Tuning a minibinder against SH3 domain-binding glutamic acid-rich-like protein

How does a small protein grip a surface that offers little nonpolar area? This site on SH3 domain-binding glutamic acid-rich-like protein combines loops rich in small residues with helices bearing amides, lysines and an arginine. Such polar groups are comfortable in water, so a binder must repay the cost of covering them. Every structure here is computed, and every effect on binding is a prediction rather than a measurement.

Target sequence: MTVTLFYASVSGNQEVKKQQQRIMMVLDGCNIPYNLVDICQSNEDKELMRKLVGDSKALPPQICNGNDYCGDFKAFENAVEMETLKQFLKLQ

Starting minibinder, 65 residues: MLTKEQKEALKEVKKGAEIVAKNGREDLEKFFIDNFEADYENGKVSRDDLLYYFDVFKKRVDELR

Co-folded model of the target and the binder:
Amino acid sequence: MTVTLFYASVSGNQEVKKQQQRIMMVLDGCNIPYNLVDICQSNEDKELMRKLVGDSKALPPQICNGNDYCGDFKAFENAVEMETLKQFLKLQ
Amino acid sequence: MLTKEQKEALKEVKKGAEIVAKNGREDLEKFFIDNFEADYENGKVSRDDLLYYFDVFKKRVDELR
């Protein structure tokens, strides 16, 4: 059961790139181990992300724990603000 | 003369082309749309710029193959 960040290493959207960096900074700062999956490197990984989210048009960043969907950037930031990050990541 | 934003966009487009060429992908339009069209839909990129970026993308992929 491992936290996974699905991200895009290439994006024309600067906001997406900032969101991805923010998630990594927070997870690193909290010493929460996680995997990085770059959906630009594999169409299969992009389709897996979309399947886990339940939305065939879902865009990164997206956060999962194993096969369980945790949420997108907005949900992540809310969990940080509410100090419920470990509950959000399904680590508790 | 290209703006700072246009120069940065072209750098991302060329980076995407390298990924496509490295991985032997044939889905150029889908890859480009997934990673670059959102700015057009949000009004951040003109249609003319988007078409130009796609042309640069395709040419760069061809150069690397």
């Amino acid at each position: 059961m491992t936290v996974t960040l699905f991200y895009a290493s290439v994006s024309g959207n600067q906001e997406v790139k900032k969101q991805q960096q923010r998630i990594m900074m927070v997870l690193d700062g909290c010493n929460i181990p996680y995997n990085l999956v770059d959906i630009c490197q594999s169409n299969e990984d992009k389709e897996l992300m979309r399947k886990l989210v339940g939305d065939s048009k879902a865009l990164p960043p997206q956060i999962c724990n194993g096969n369980d969907y945790c949420g997108d950037f907005k949900a992540f930031e809310n969990a940080v603000e509410m100090e419920t990050l470990k509950q959000f990541l399904k680590l508790q | 003369m290209l703006t700072k934003e246009q120069k940065e966009a072209l750098k991302e487009v060329k980076k995407g082309a390298e990924i496509v060429a490295k991985n032997g992908r044939e889905d150029l339009e889908k890859f480009f749309i997934d990673n670059f069209e959102a700015d057009y839909e949000n009004g951040k990129v003109s249609r003319d710029d988007l078409l130009y970026y796609f042309d640069v993308f395709k040419k760069r992929v061809d150069e690397l193959r």

The binder's first helix presents E12, K15, I19 and N23 to the target, a loop supplies R25, and the second helix makes contacts from K30 to D39. Each mutant is built from and compared with the parent sequence, meaning the best design so far. Its mutations carry forward only if it becomes the new parent.

With E12→Y in place, the binder is predicted to underperform the parent sequence. The glutamate forms a salt bridge with target K17 and a hydrogen bond to the backbone of target S11. Tyrosine is bulkier and uncharged, and the mutant cannot be placed reliably on the target.

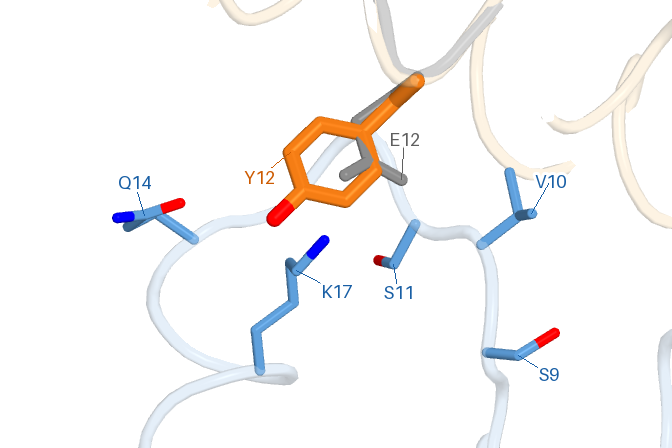
E12→Y laid onto the parent's pose, with the old side chain gray, the new one orange, and target residues including S11 and K17 blue. The close-ups each come from a single predicted structure, whose polar contacts are dashed; the text follows the consensus of the predictions, so the two can differ.

From what the model says, I19→L/D34→T/F36→S likely diminishes binding. In the parent, I19 rests against target C40 and Q41, D34 pairs with target K46 and R50, and F36 covers target V10 and G12. The mutant gives up a charge and an aromatic ring and has no dependable bound structure, but the blame cannot be divided among its mutations.

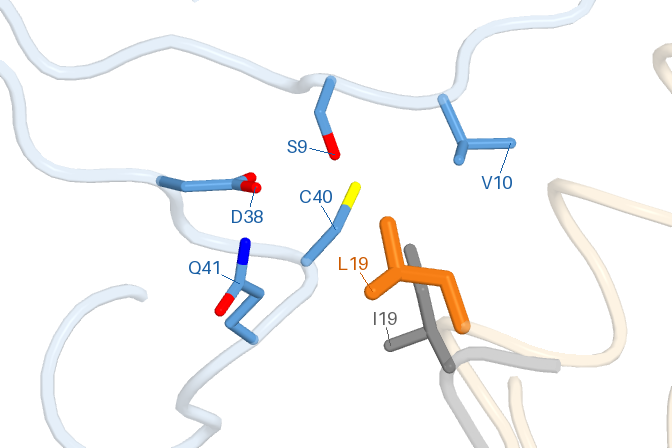
I19→L beside target V10, C40 and Q41.

Introduced into the binder, K15→W gives a lower predicted affinity. The lysine donates a hydrogen bond to the backbone of target S9 while lying against target V10. A rigid indole probably struggles to do both jobs, though the mutant's placement is too uncertain to tell.

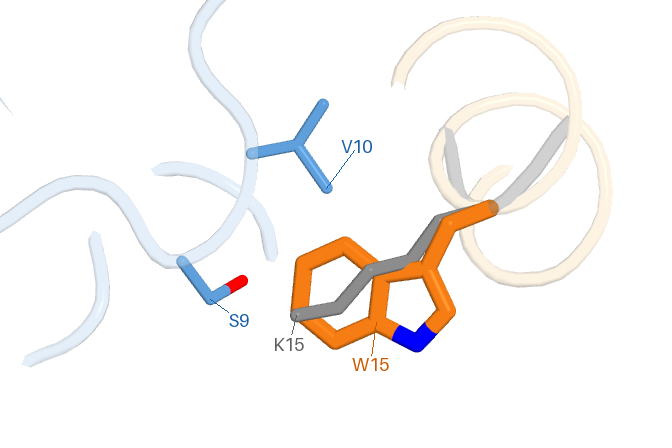
K15→W laid onto the parent's pose, with target S9 and V10.

In silico, I19→Y should lower affinity for the target. Isoleucine supplies a compact nonpolar surface against target C40 and Q41. No convincing complex emerges with tyrosine, whose long ring may not fit that space.

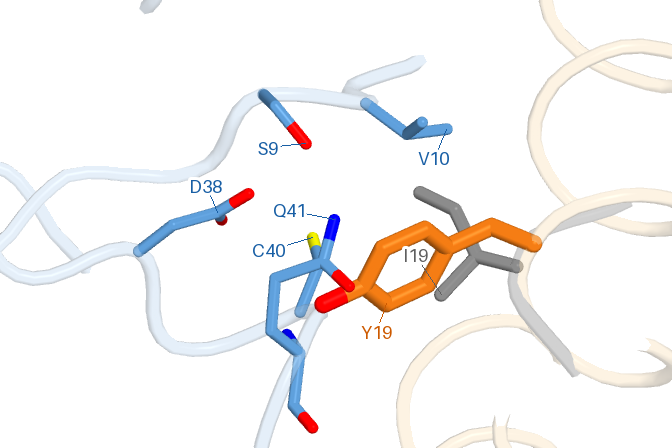
I19→Y overlaid on the parent's pose near target V10, C40 and Q41.

If the binder takes on I19→Q/N35→L/K44→L, its engagement with the target is expected to suffer. Glutamine makes the contact at position 19 polar. Binder N35 bonds to target G12 backbone to backbone, which leucine could in principle also do, and K44, in a binder loop, only grazes target N13. Without a trustworthy complex, the cause stays open.

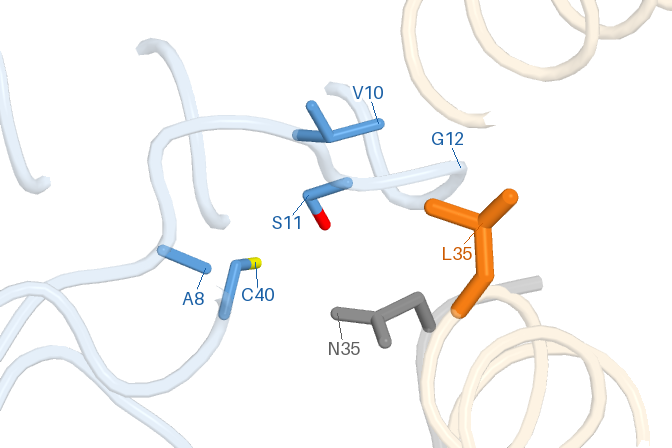
N35→L near target V10, S11 and G12.

For E12→N, the predicted outcome is looser binding than the parent sequence. Asparagine can form hydrogen bonds, but it is shorter than glutamate and cannot make the salt bridge to target K17. The binding mode becomes uncertain, suggesting that polarity alone is insufficient here.

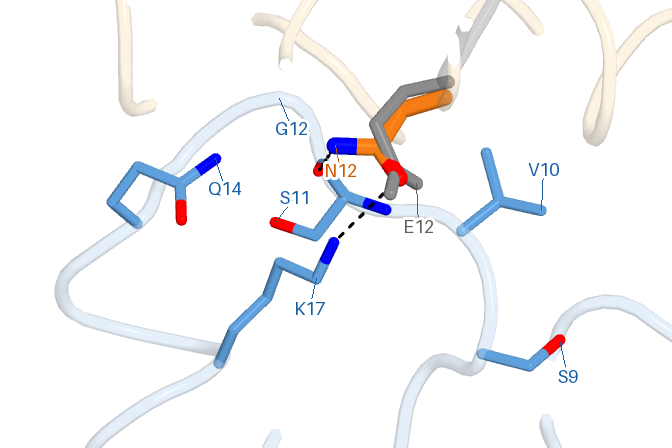
E12→N with target S11, Q14 and K17.

With F31→S/D34→L/K44→A in place, the modelled binder falls short of the parent sequence. It loses the ring that touches target C40, the carboxylate that pairs with target K46 and R50, and a lysine that skims target N13. Its position is unresolved, and although the first two losses look costlier, neither is isolated here.

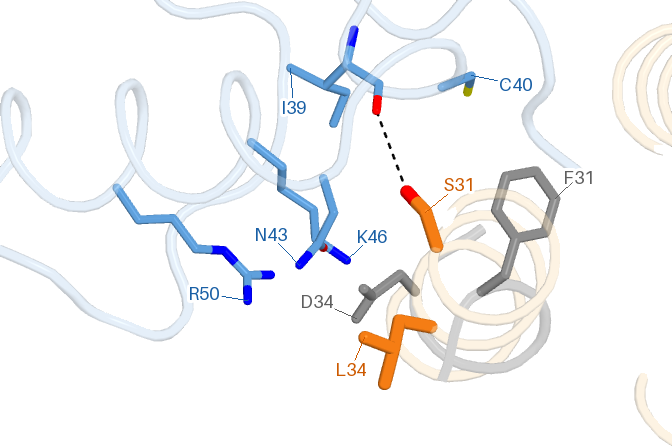
F31→S/D34→L facing target C40, K46 and R50.

From what the model says, R25→M likely enhances binding greatly. The loop arginine donates a hydrogen bond to the backbone of target C40, but also brings its positive charge close to target K46. Neutral methionine instead settles against target Q41 and S42. Elsewhere, binder E12 gains packing against target V10 and S11, and binder I19 reaches target V10. Less repulsion and a closer fit plausibly outweigh the lost hydrogen bond. This mutant becomes the parent sequence.

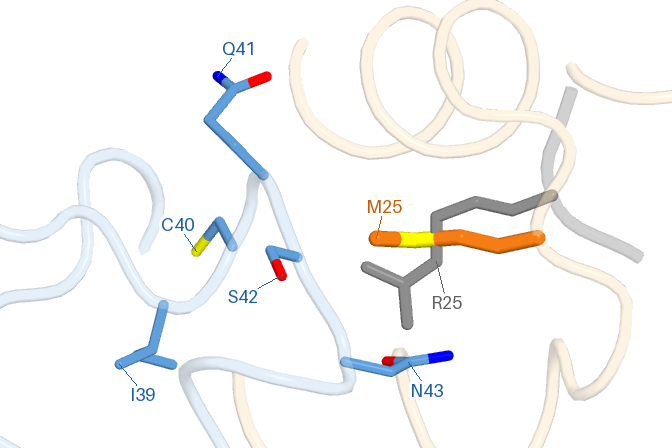
R25→M beside target C40, Q41 and S42.

Introduced into this parent, E12→N/K30→I/N35→M severely compromises predicted affinity, leaving no reliable complex. Binder E12 had paired with target K17, K30 with target E47 despite nearby positive charges, and N35 had bonded through its backbone to target G12. E12→N was unfavorable alone and probably contributes, but the other mutations may too.

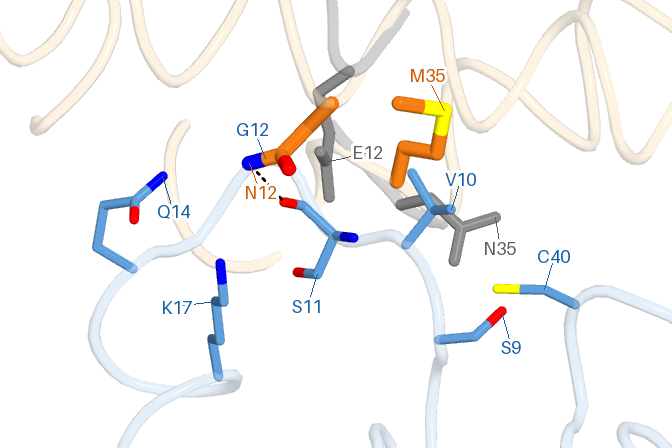
E12→N/N35→M with target S11, G12 and K17.

In silico, I19→T/N23→S/D34→Y should lower affinity sharply. Threonine offers less nonpolar surface to target V10, C40 and Q41, serine may not reach target Q41 as asparagine does, and tyrosine cannot replace the salt bridges to target K46 and R50. The mutant has no clear docking position, and these effects cannot be separated.

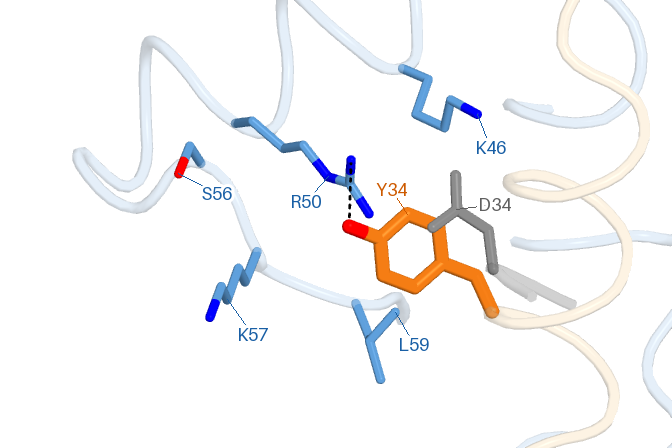
D34→Y near target K46, R50 and L59.

If the binder takes on F36→Q, its predicted engagement is impaired. Phenylalanine spreads over target V10, S11 and G12, whereas glutamine only brushes G12, and binder E12 also loses its contact with target V10. A broad, flat ring seems well suited to covering this loop of small residues.

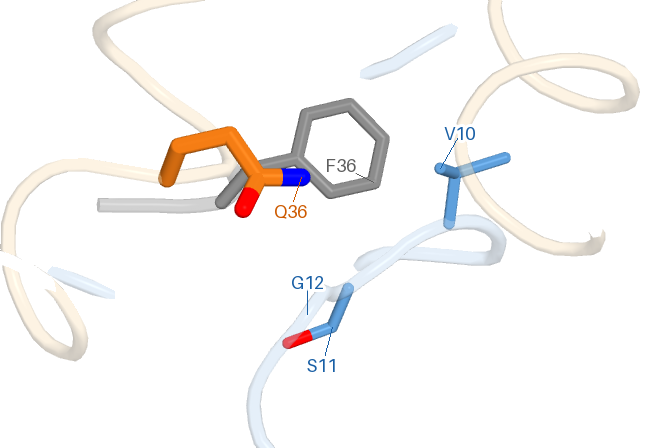
F36→Q against target V10, S11 and G12.

For D34→N, the computed result is much looser binding than the parent sequence, with no settled placement. Asparagine is nearly the same size and shape as aspartate but is neutral. This makes a strong case that the negative charge, paired with target K46 and R50, is what matters at this second-helix position.

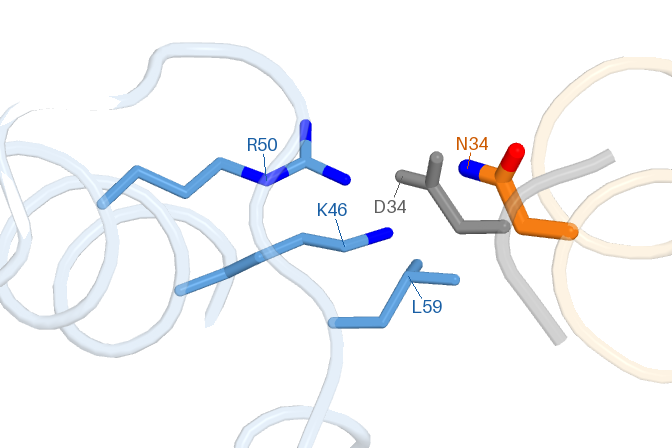
D34→N with target K46, R50 and L59.

With M25→I in place, the binder is predicted to fall far behind the parent sequence. Methionine lies along target Q41 and S42, while isoleucine makes only glancing contact with target C40. Both are neutral and nonpolar, so the longer, unbranched chain of methionine probably matters as well as its lack of charge.

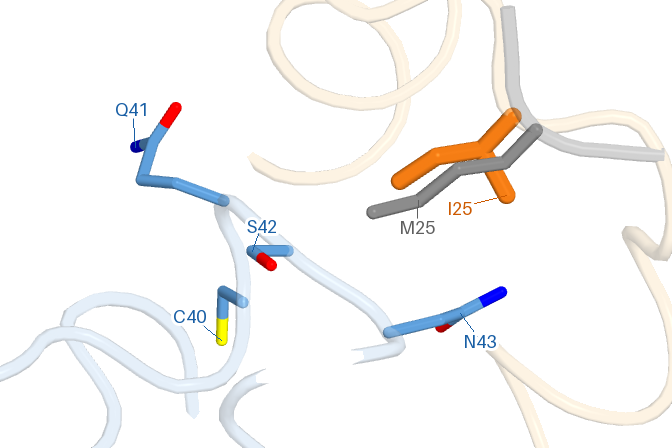
M25→I near target C40, Q41 and S42.

From what the model says, E12→Y, now in the M25 background, likely diminishes binding greatly. Here the glutamate nestles against target V10 and S11 as well as bonding to the S11 backbone and pairing with target K17. Tyrosine again yields no credible complex, so M25 does not appear to make these contacts dispensable.

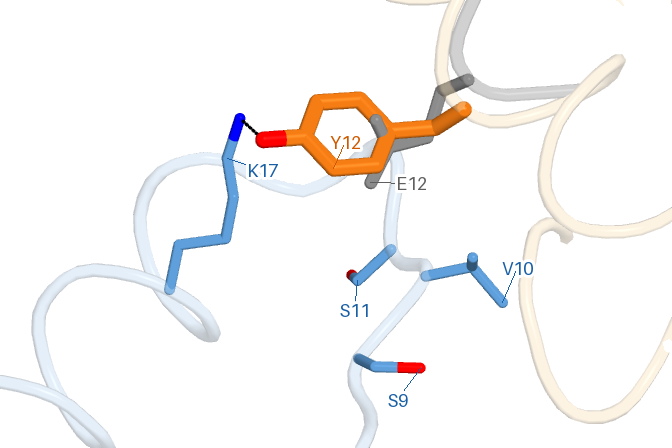
E12→Y beside target V10, S11 and K17.

Introduced into the binder, E12→I gives a far weaker predicted affinity. Isoleucine might seem a natural neighbor for target V10, but its side chain can neither bond to target S11 nor pair with target K17. The binding geometry is lost in uncertainty, and nonpolar surface looks like a poor substitute.

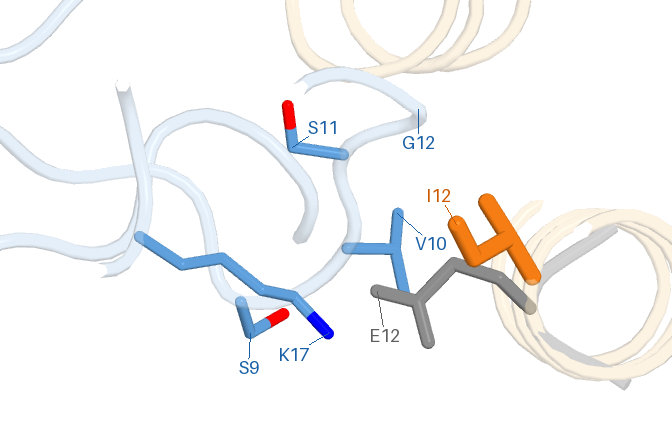
E12→I laid onto the parent's pose, with target V10, S11 and K17.

In silico, E12→D should lower affinity for the target. Aspartate keeps the salt bridge to target K17 but loses the hydrogen bond and packing at target V10 and S11. Binder K15 also lets go of target S9, and binder M25 of target Q41. The penalty is smaller than for tyrosine or isoleucine in this parent, suggesting that charge does part of the work and glutamate's extra methylene adds the necessary reach.

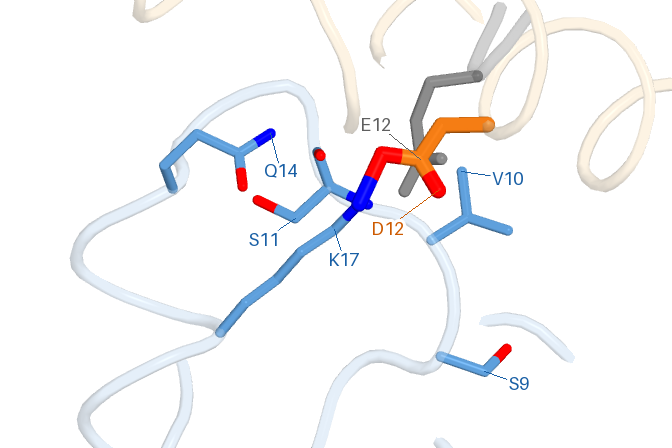
E12→D with target S9, S11 and K17.

If the binder takes on K30→D, its engagement with the target is expected to improve. This second-helix lysine pairs with target E47 but sits near the positive charges of target K46 and R50. Aspartate gives up that pairing for a salt bridge with K46, apparently a better match for a patch that is positive on balance. Although binder D39 loses its contact with target N13, the mutant becomes the parent sequence.

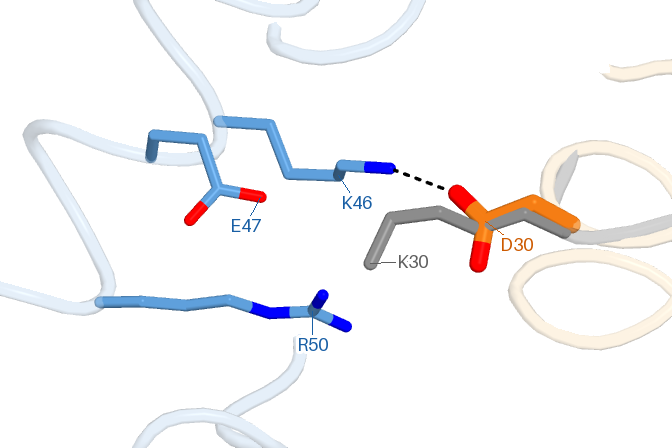
K30→D facing target K46, E47 and R50.

For N23→Q, the prediction is a much looser complex than the parent sequence forms. Asparagine both touches target Q41 and hydrogen bonds to it. Glutamine carries the same amide one methylene farther out, which may spoil that geometry, though the mutant cannot be positioned well enough to confirm it.

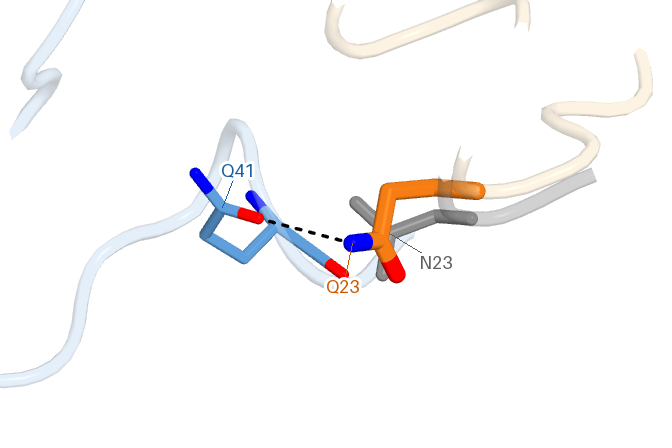
N23→Q beside target Q41.

With E37→G/A38→L/N42→Q in place, the binder is predicted to outbind the parent sequence by a wide margin. On the second helix, A38 and N42 scarcely reached target N13. Now L38 leans against it, Q42 hydrogen bonds to it, and binder D39 does both, while binder F36 loses contact with target S11. Surrounding N13 plausibly explains the gain, but no single mutation can take the credit. Binder position 37 has no steady target contact before or after, so the contacts do not explain its role. All three mutations are kept.

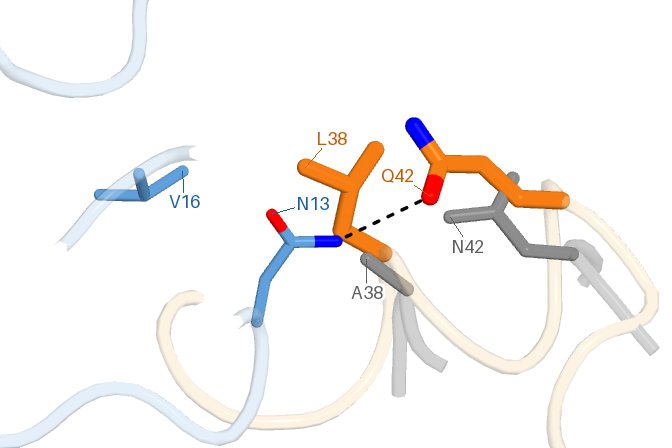
A38→L/N42→Q with target N13 and V16.

The best design overall carries R25→M/K30→D/E37→G/A38→L/N42→Q. It is predicted to bind far better than the starting sequence, and its interface is modelled with confidence.

Final sequence: MLTKEQKEALKEVKKGAEIVAKNGMEDLEDFFIDNFGLDYEQGKVSRDDLLYYFDVFKKRVDELR

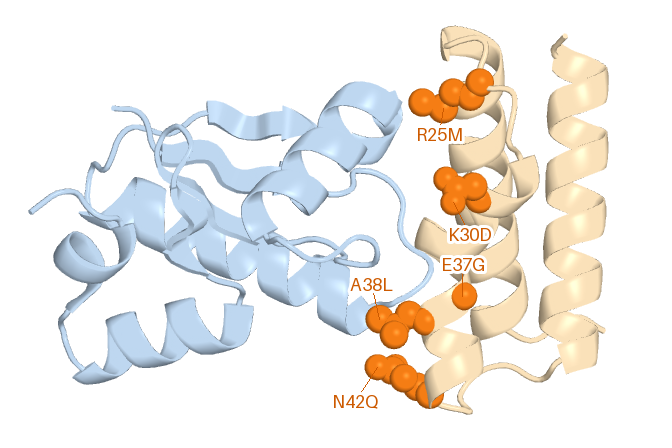
The final complex, with the target pale blue, the binder pale orange, and side chains that differ from the start as orange spheres.

Along the target's stretch from S9 to K17, the predictions favor side chains that combine hydrogen bonding with close packing. Binder position 12 does best with glutamate, for both charge and reach, position 15 with lysine over tryptophan, and position 36 with an aromatic ring, while the backbone at 35 bonds to target G12. Around target N13, they favor binder L38, D39 and Q42 as a group.

Against target C40, Q41 and S42, the favored binder has a compact isoleucine at 19, a short amide at 23 and a flexible, neutral methionine at 25, and it retains F31, which was never changed alone. Opposite target K46 and R50, the predictions favor aspartates at binder positions 30 and 34. They argue against placing positive charge near that pair, neutralizing position 12 or 34, or adding large rings at 15 or 19. Even conservative exchanges deserve caution, since one methylene fewer at 12 or one more at 23 weakens predicted binding.